A nanobody against this bacterial 5'-nucleotidase faced a mixed surface of helices, strands and loops, where hydrophobic side chains lay among charges and backbone groups. Covering such a site displaces water, and every polar group buried needs a new partner.

Target sequence: MPYQIEDKFVTAVASSALFDLTESDSVFRTRGEDEYRQYQREHETDVLNTGVAFPLIKRLLSMNGATAEDQPVEVVLLSRNDPDTGLRVFKSIEHYKLPISRAVFVAGRNPFQYMEAFNASLFLSGNPADVKEAVERGFPAGCIYPTDFIDDDEDHWI

Starting nanobody: QVQLVESGGGLVQAGGSLRLSCAASGRTFSILIAGWFRQAPGKEREFVAVVLWKIGATDYAHSVKGRFTISRDNAKNTVYLQMNSLKPEDTAVYYCAVYVADPSGRVNPYWGQGTQVTVSS

This is the structural model for those sequences.
């Protein structure tokens, strides 16, 4: 049995970097749990807007071919979101037709303990603390901020 | 810190070829993703080609697919763009860009200063 299953480029991406979660987060922080629940009910089927990492992730996924044997890239979603936000994230993945292979949704738990099992080559987040923790665990990690984006019709990375 | 130096640009007639090079140098680093972008006068910068360093997988903008080939030389920390069947529409400043990990694992983007490619009709 061949041991070499490490021939993929695996990128882990935070859900809040892949999609724009700022409105949902703001409702929770500024208006409390009751208004957050109402917001979630009202937006349960609404697709999330794209986040700062979306163009790069889309470009990476576009490198995969039509067959299972032509899949050089894998994208893993890492999320600390509650179950209601997780549903919107999954619906948004389906809407944008992103072939994301794995997702970890943990409420308040540290998702980085799973990164070695995924054999991730790169972690992308807009949260400097998450990037620091990933680096401390031995994973290459980069911060993406909103000001790093250019129009998604032209530049996909920087 | 990583420095990128592009070379190989110039003036060429339509139908001709050029090979661009982008050499990365600096303190200990690992290239993760390397690519080429271009910007024509009065236009936004656009994606041209990308290579995933570890595995060698590549992708291209539709406008250059079949004509351009990205490659890398791991020993020289150098990415190349072979440009064949050049058209006047390919006239632009070409930039290389990389995502690079330092020894601690922190990943940062770097850009070259650009090299001019001019394709005459």
């Amino acid at each position: 049995m061949p041991y070499q299953i490490e021939d993929k480029f695996v990128t882990a991406v935070a859900s809040s970097a892949l999609f724009d979660l700022t409105e949902s987060d703001s409702v929770f922080r500024t208006r409390g749990e009751d208004e957050y629940r109402q917001y979630q009910r009202e937006h349960e089927t609404d697709v999330l807007n794209t986040g700062v990492a979306f163009p790069l992730i889309k470009r990476l996924l576009s490198m995969n071919g039509a067959t299972a044997e032509d899949q050089p890239v894998e994208v893993v979603l890492l999320s600390r979101n509650d179950p209601d936000t997780g549903l919107r994230v999954f619906k948004s993945i389906e809407h944008y037709k992103l072939p994301i292979s794995r997702a970890v949704f943990v409420a308040g738990r540290n998702p980085f303990q799973y990164m070695e099992a995924f054999n991730a080559s790169l972690f992308l987040s807009g949260n400097p603390a998450d990037v620091k923790e990933a680096v401390e665990r031995g994973f290459p990690a980069g911060c993406i901020y909103p000001t790093d984006f250019i129009d998604d019709d032209e530049d996909h990375w920087i | 810190q990583v420095q990128l130096v592009e070379s190989g640009g110039g003036l060429v007639q339509a139908g001709g070829s050029l090979r661009l090079s982008c050499a990365a140098s600096g303190r200990t680093f690992s290239i993760l993703i390397a690519g080429w972008f271009r910007q024509a006068p009065g236009k936004e910068r656009e994606f041209v080609a990308v290579v995933l360093w570890k595995i060698g997988a590549t992708d291209y903008a539709h406008s250059v697919k079949g004509r351009f080939t990205i490659s890398r030389d791991n020993a020289k920390n150098t990415v190349y763009l072979q440009m064949n069947s050049l058209k006047p529409e390919d006239t632009a400043v070409y930039y290389c860009a990389v995502y690079v990990a330092d020894p601690s694992g922190r990943v940062n983007p770097y850009w070259g200063q650009g090299t001019q490619v001019t394709v005459s009709s």

All structures, and all verdicts on whether binding rose, fell or held, were computed rather than measured. Numbering is sequential along each chain, not by an antibody scheme, and residues are the binder's unless assigned to the target.

The first mutant combined K to R at position 54 in CDR2 with P to V at position 109 in CDR3, and predicted affinity increased. R54 kept the lysine's hydrogen bond to target S121 and added one to the backbone of target K8, as a guanidinium group can donate in several directions. P109 had rested on target I158, whereas V109 only grazed target H156, W157 and I158. Several contacts with target W157 were lost elsewhere. Both mutations were kept, their separate effects unknown.

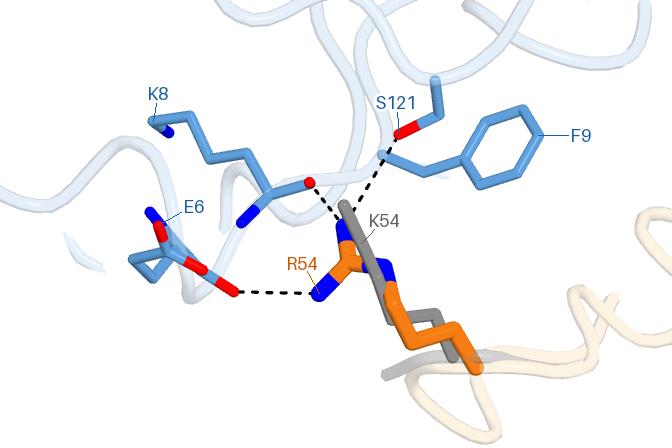
K to R at position 54 near target K8 and S121, with the old side chain gray, the new one orange and target residues blue. The close-ups each come from a single predicted structure, whose polar contacts are dashed; the text counts only contacts that most of the models share.

V to I at position 50 in CDR2 was predicted to be beneficial and was carried forward. Valine had touched R59 and M63 on a target helix; isoleucine touched only the former, while the binder shifted and I55 reached target D7. The extra methylene may have reseated the loop, but the contacts did not clearly explain the gain.

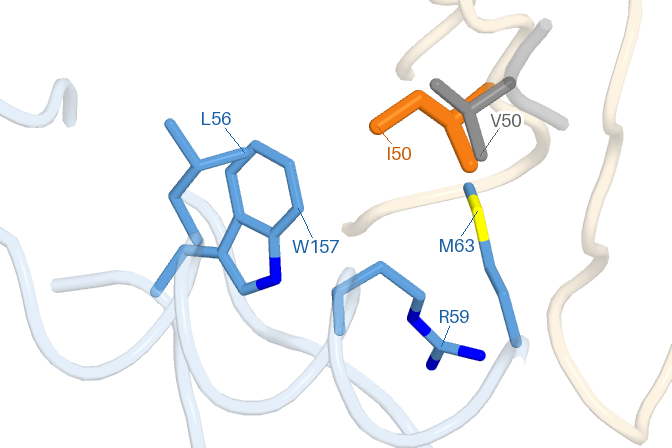
V to I at position 50, beside target R59 and M63.

In CDR3, S to P at position 104 with G to A at position 105 left predicted affinity essentially unchanged. P104 sat closer against target V135, and A105 met target V135, G138 and F139 while keeping the backbone hydrogen bond to target A141. Contacts lost with target L56 and D7 may have offset these additions. Neither mutation was kept.

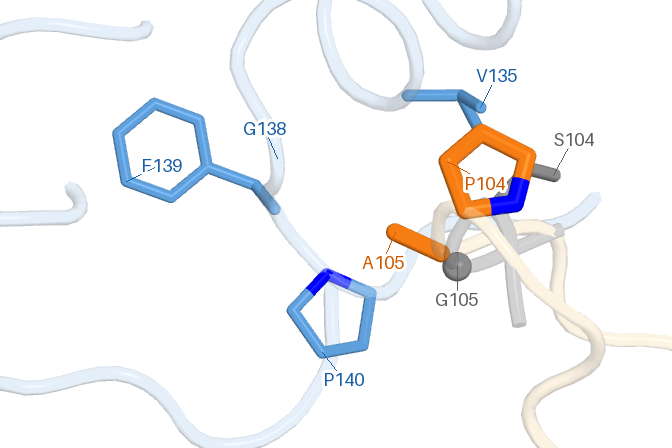
S to P at position 104 and G to A at position 105, with target V135, G138 and F139.

A mutant with I to Y at position 33 in CDR1 and V to A at position 107 in CDR3 was inferior by the score and was dropped. Y33 retained target L56 but lost target F9. A107 kept its backbone bond to target A141 but gave up valine's nonpolar contacts with target L122, P140 and A141, and the binder moved. A methyl group was probably too small there, although either mutation could have been responsible.

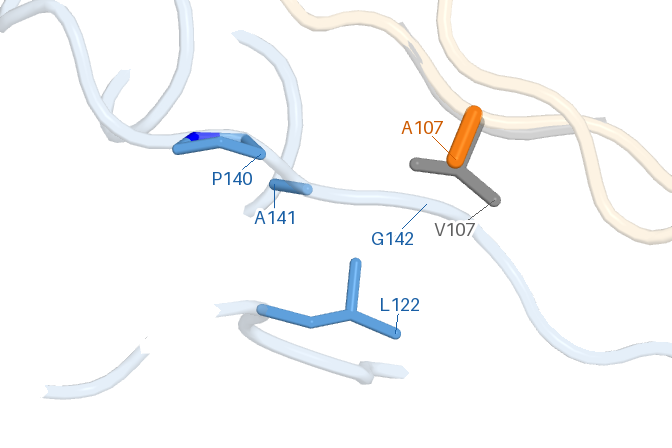
V to A at position 107, with target L122, P140 and A141.

With I to A at position 33 and I to E at position 50, predicted affinity decreased sharply. The isoleucines had covered target F9, L56 and R59, but the mutant could not be placed reliably, so its contacts were unknown. Removing hydrophobic bulk and introducing a carboxylate that is costly to desolvate were both plausible causes.

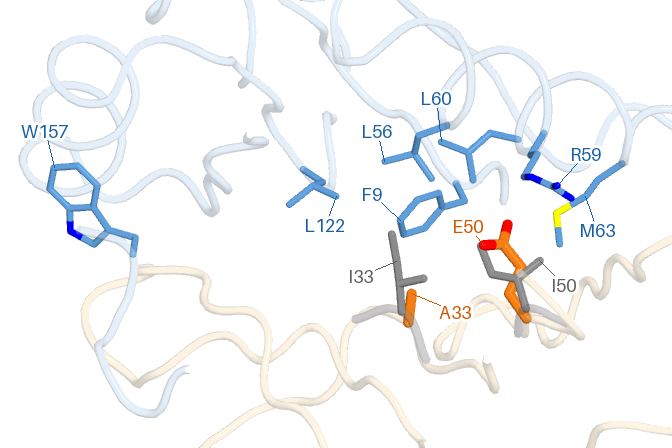
I to A at position 33 and I to E at position 50, with target F9, L56, R59 and M63.

I to V at position 33, made alone, was predicted to be strongly deleterious. V33 still touched target F9 but exchanged target L56 for target W157; elsewhere, R106 lost target V131 and I55 gained target K8. The position seemed to need isoleucine's reach, though these modest changes hardly explained so large a penalty.

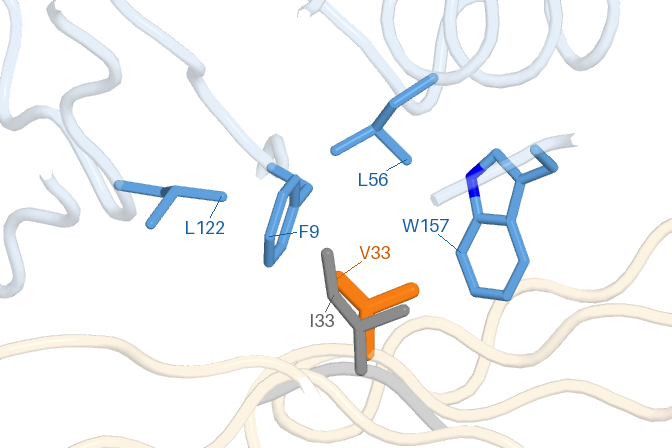
I to V at position 33, among target F9, L56 and W157.

Next, I to L at position 55 in CDR2 with G to K at position 105 was superior by the score. L55 stayed on target F9 and P72 and traded target D7 for target K8. K105 preserved the backbone bond and lay along G138, F139 and P140 of a target loop, a role suited to lysine's long hydrocarbon stem. Elsewhere, L32 gained target F9 and A57 gained target M63, while contacts with target L56 and L60 and a hydrogen bond to target S62 were lost. This became the best design so far, with neither mutation individually credited.

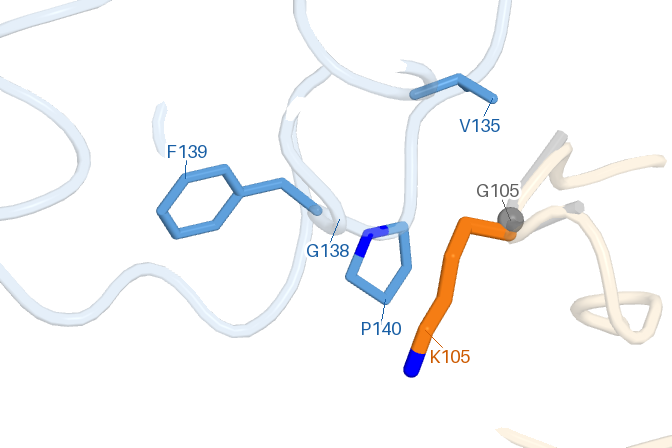
G to K at position 105, alongside target G138, F139 and P140.

V to N at position 107 caused a large decrease in predicted affinity. Valine's nonpolar contacts and its backbone bond to target A141 disappeared, and in a shifted pose N107 merely brushed target C143 and D148. Framework R45 also lost its backbone bond to target I150. A polar amide was presumably a poor match for the hydrophobic spot valine had occupied.

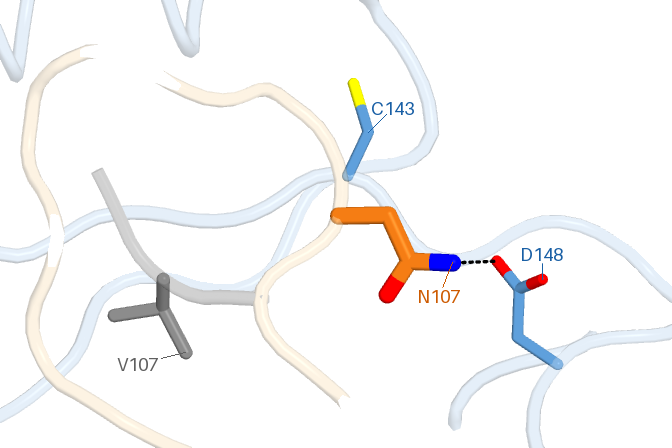
V to N at position 107 near target C143 and D148, with the old binder laid onto the new pose.

Changing K to E at position 105 was predicted to be deleterious. The backbone bond survived, but the contacts with target G138, F139 and P140 did not. Glutamate's shorter stem and opposite charge probably suited that loop less well, suggesting that the lysine side chain itself contributed. K105 was retained.

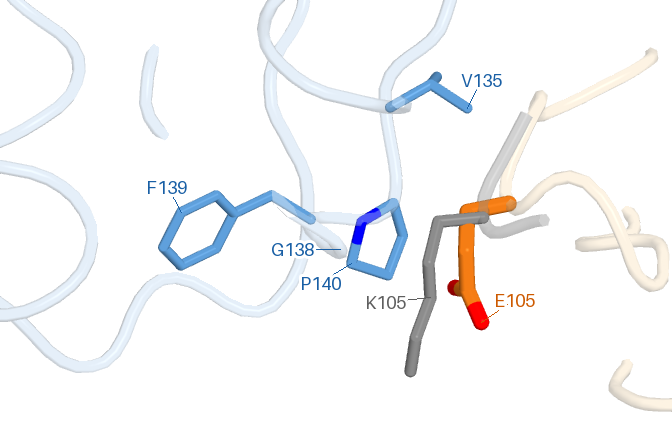
K to E at position 105, alongside target G138, F139 and P140.

Together, I to L at position 50 and R to L at position 106 in CDR3 were predicted to be neutral. In the best design so far, I50 touched target R59 and M63; L50 kept only the latter. Position 106 moved from V131 to V135 along a target helix. Framework contacts through R45 and Y60 were lost without evident net cost, and the pair was not adopted.

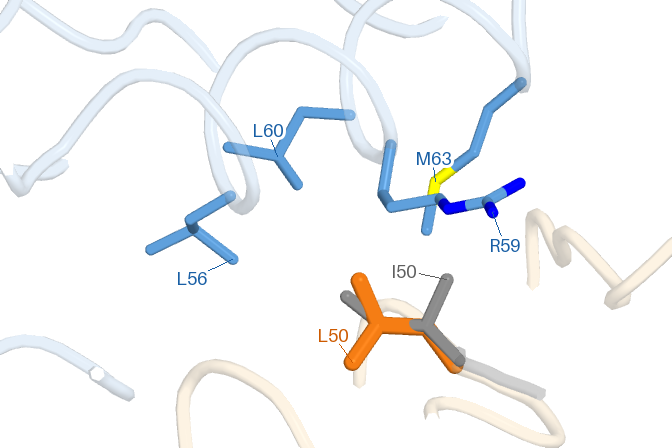
I to L at position 50, beside target R59 and M63.

The mutant with V to Y at position 107 was far inferior by the score. Y107 held the backbone bond and still touched target L122 and A141, exchanging target P140 for target G142. However, R45 lost target F149 and I150, and Y99 lost target L56. The large ring may have disturbed the seating of the wider interface.

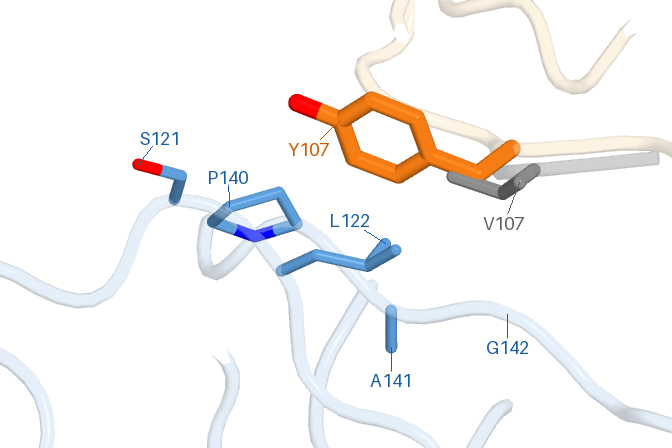
V to Y at position 107, with target L122, P140, A141 and G142.

L to F at position 32 in CDR1, paired with L to P at position 52 in CDR2, greatly decreased predicted affinity. Both leucines had leaned on target F9, and L52 also on target M63. No trustworthy complex emerged. Proline could have distorted CDR2, or phenylalanine could have crowded the interface.

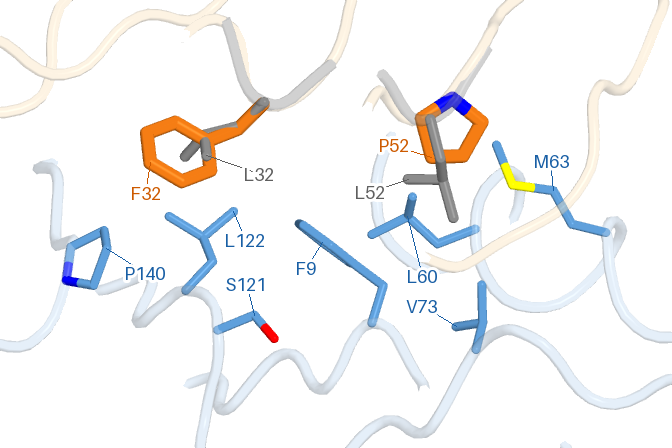
L to F at position 32 and L to P at position 52 near target F9 and M63, with the mutant laid onto the earlier pose.

L to R at position 52 with Y to F at position 99 in CDR3 was predicted to be severely deleterious. L52 had covered target F9 and M63, and Y99 target L56, but the mutant's placement was uncertain. A charge on that hydrophobic patch was a likely liability, although loss of the tyrosine hydroxyl could also have mattered.

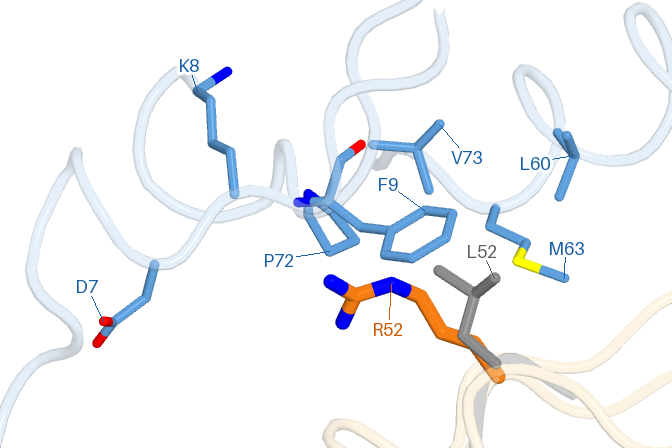
L to R at position 52, with target F9, L60 and M63.

When L to R at position 52 accompanied L to R at position 55, predicted affinity again decreased steeply. The leucines had together contacted target K8, F9, M63 and P72; the arginines yielded no dependable structure. Every mutant lacking L52 fared badly, which implicated that leucine without isolating it.

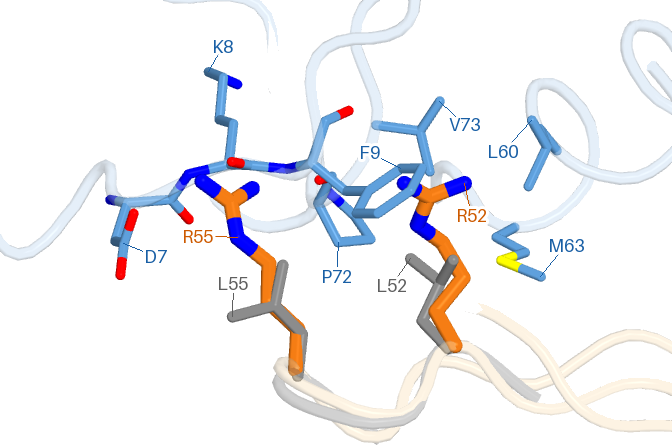
L to R at positions 52 and 55 near target F9, M63 and P72, with the mutant laid onto the earlier pose.

R to K at position 54 with A to S at position 57, both in CDR2, was about equivalent by the score. R54 had by now formed a salt bridge with target D7, whereas K54 found no lasting partner. S57, small like alanine, stayed against target M63 and P72. Framework contacts with target F149 and I150 were lost, so neither these nor the salt bridge appeared essential. The pair was not kept.

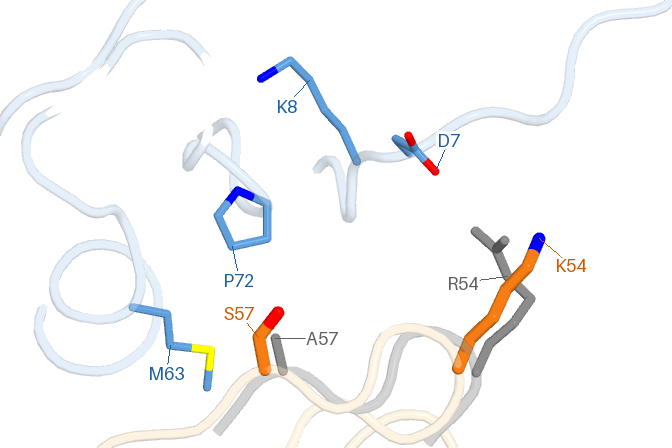
R to K at position 54 and A to S at position 57, with target D7, M63 and P72.

The best design overall carried V to I at position 50, K to R at position 54, I to L at position 55, G to K at position 105 and P to V at position 109. Its predicted affinity was far above that of the start, and its interface was modelled with confidence.

Final nanobody: QVQLVESGGGLVQAGGSLRLSCAASGRTFSILIAGWFRQAPGKEREFVAIVLWRLGATDYAHSVKGRFTISRDNAKNTVYLQMNSLKPEDTAVYYCAVYVADPSKRVNVYWGQGTQVTVSS

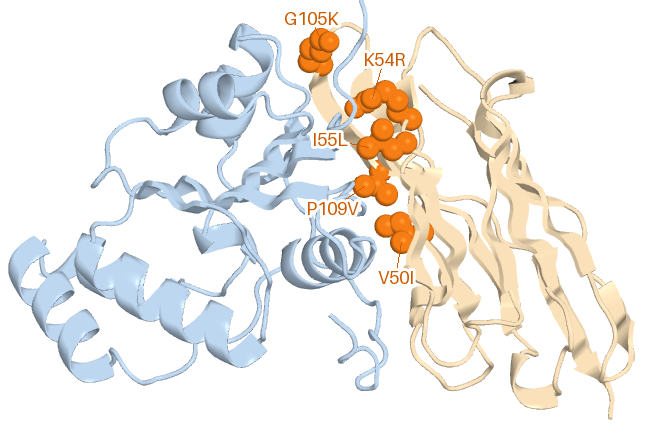
The final complex, with the target pale blue, the binder pale orange and side chains that differ from the start as orange spheres.

The predictions favored aliphatic side chains over target F9, M63 and P72, supplied by L32, I33, I50, L52 and L55, with a small residue at position 57. The neighboring salt bridge from D59 to target R59 was present but untested. In CDR3, they favored backbone pairing with target A141, lysine's long side chain at position 105, and a compact, hydrophobic valine at position 107. Positions 54, 104 and 106 appeared more tolerant. The clearest changes to avoid were shortening I33, making position 107 polar or bulky, and placing glutamate at position 105. On the weaker evidence of paired mutations, the predictions also disfavored charge at positions 50, 52 and 55, and proline at position 52.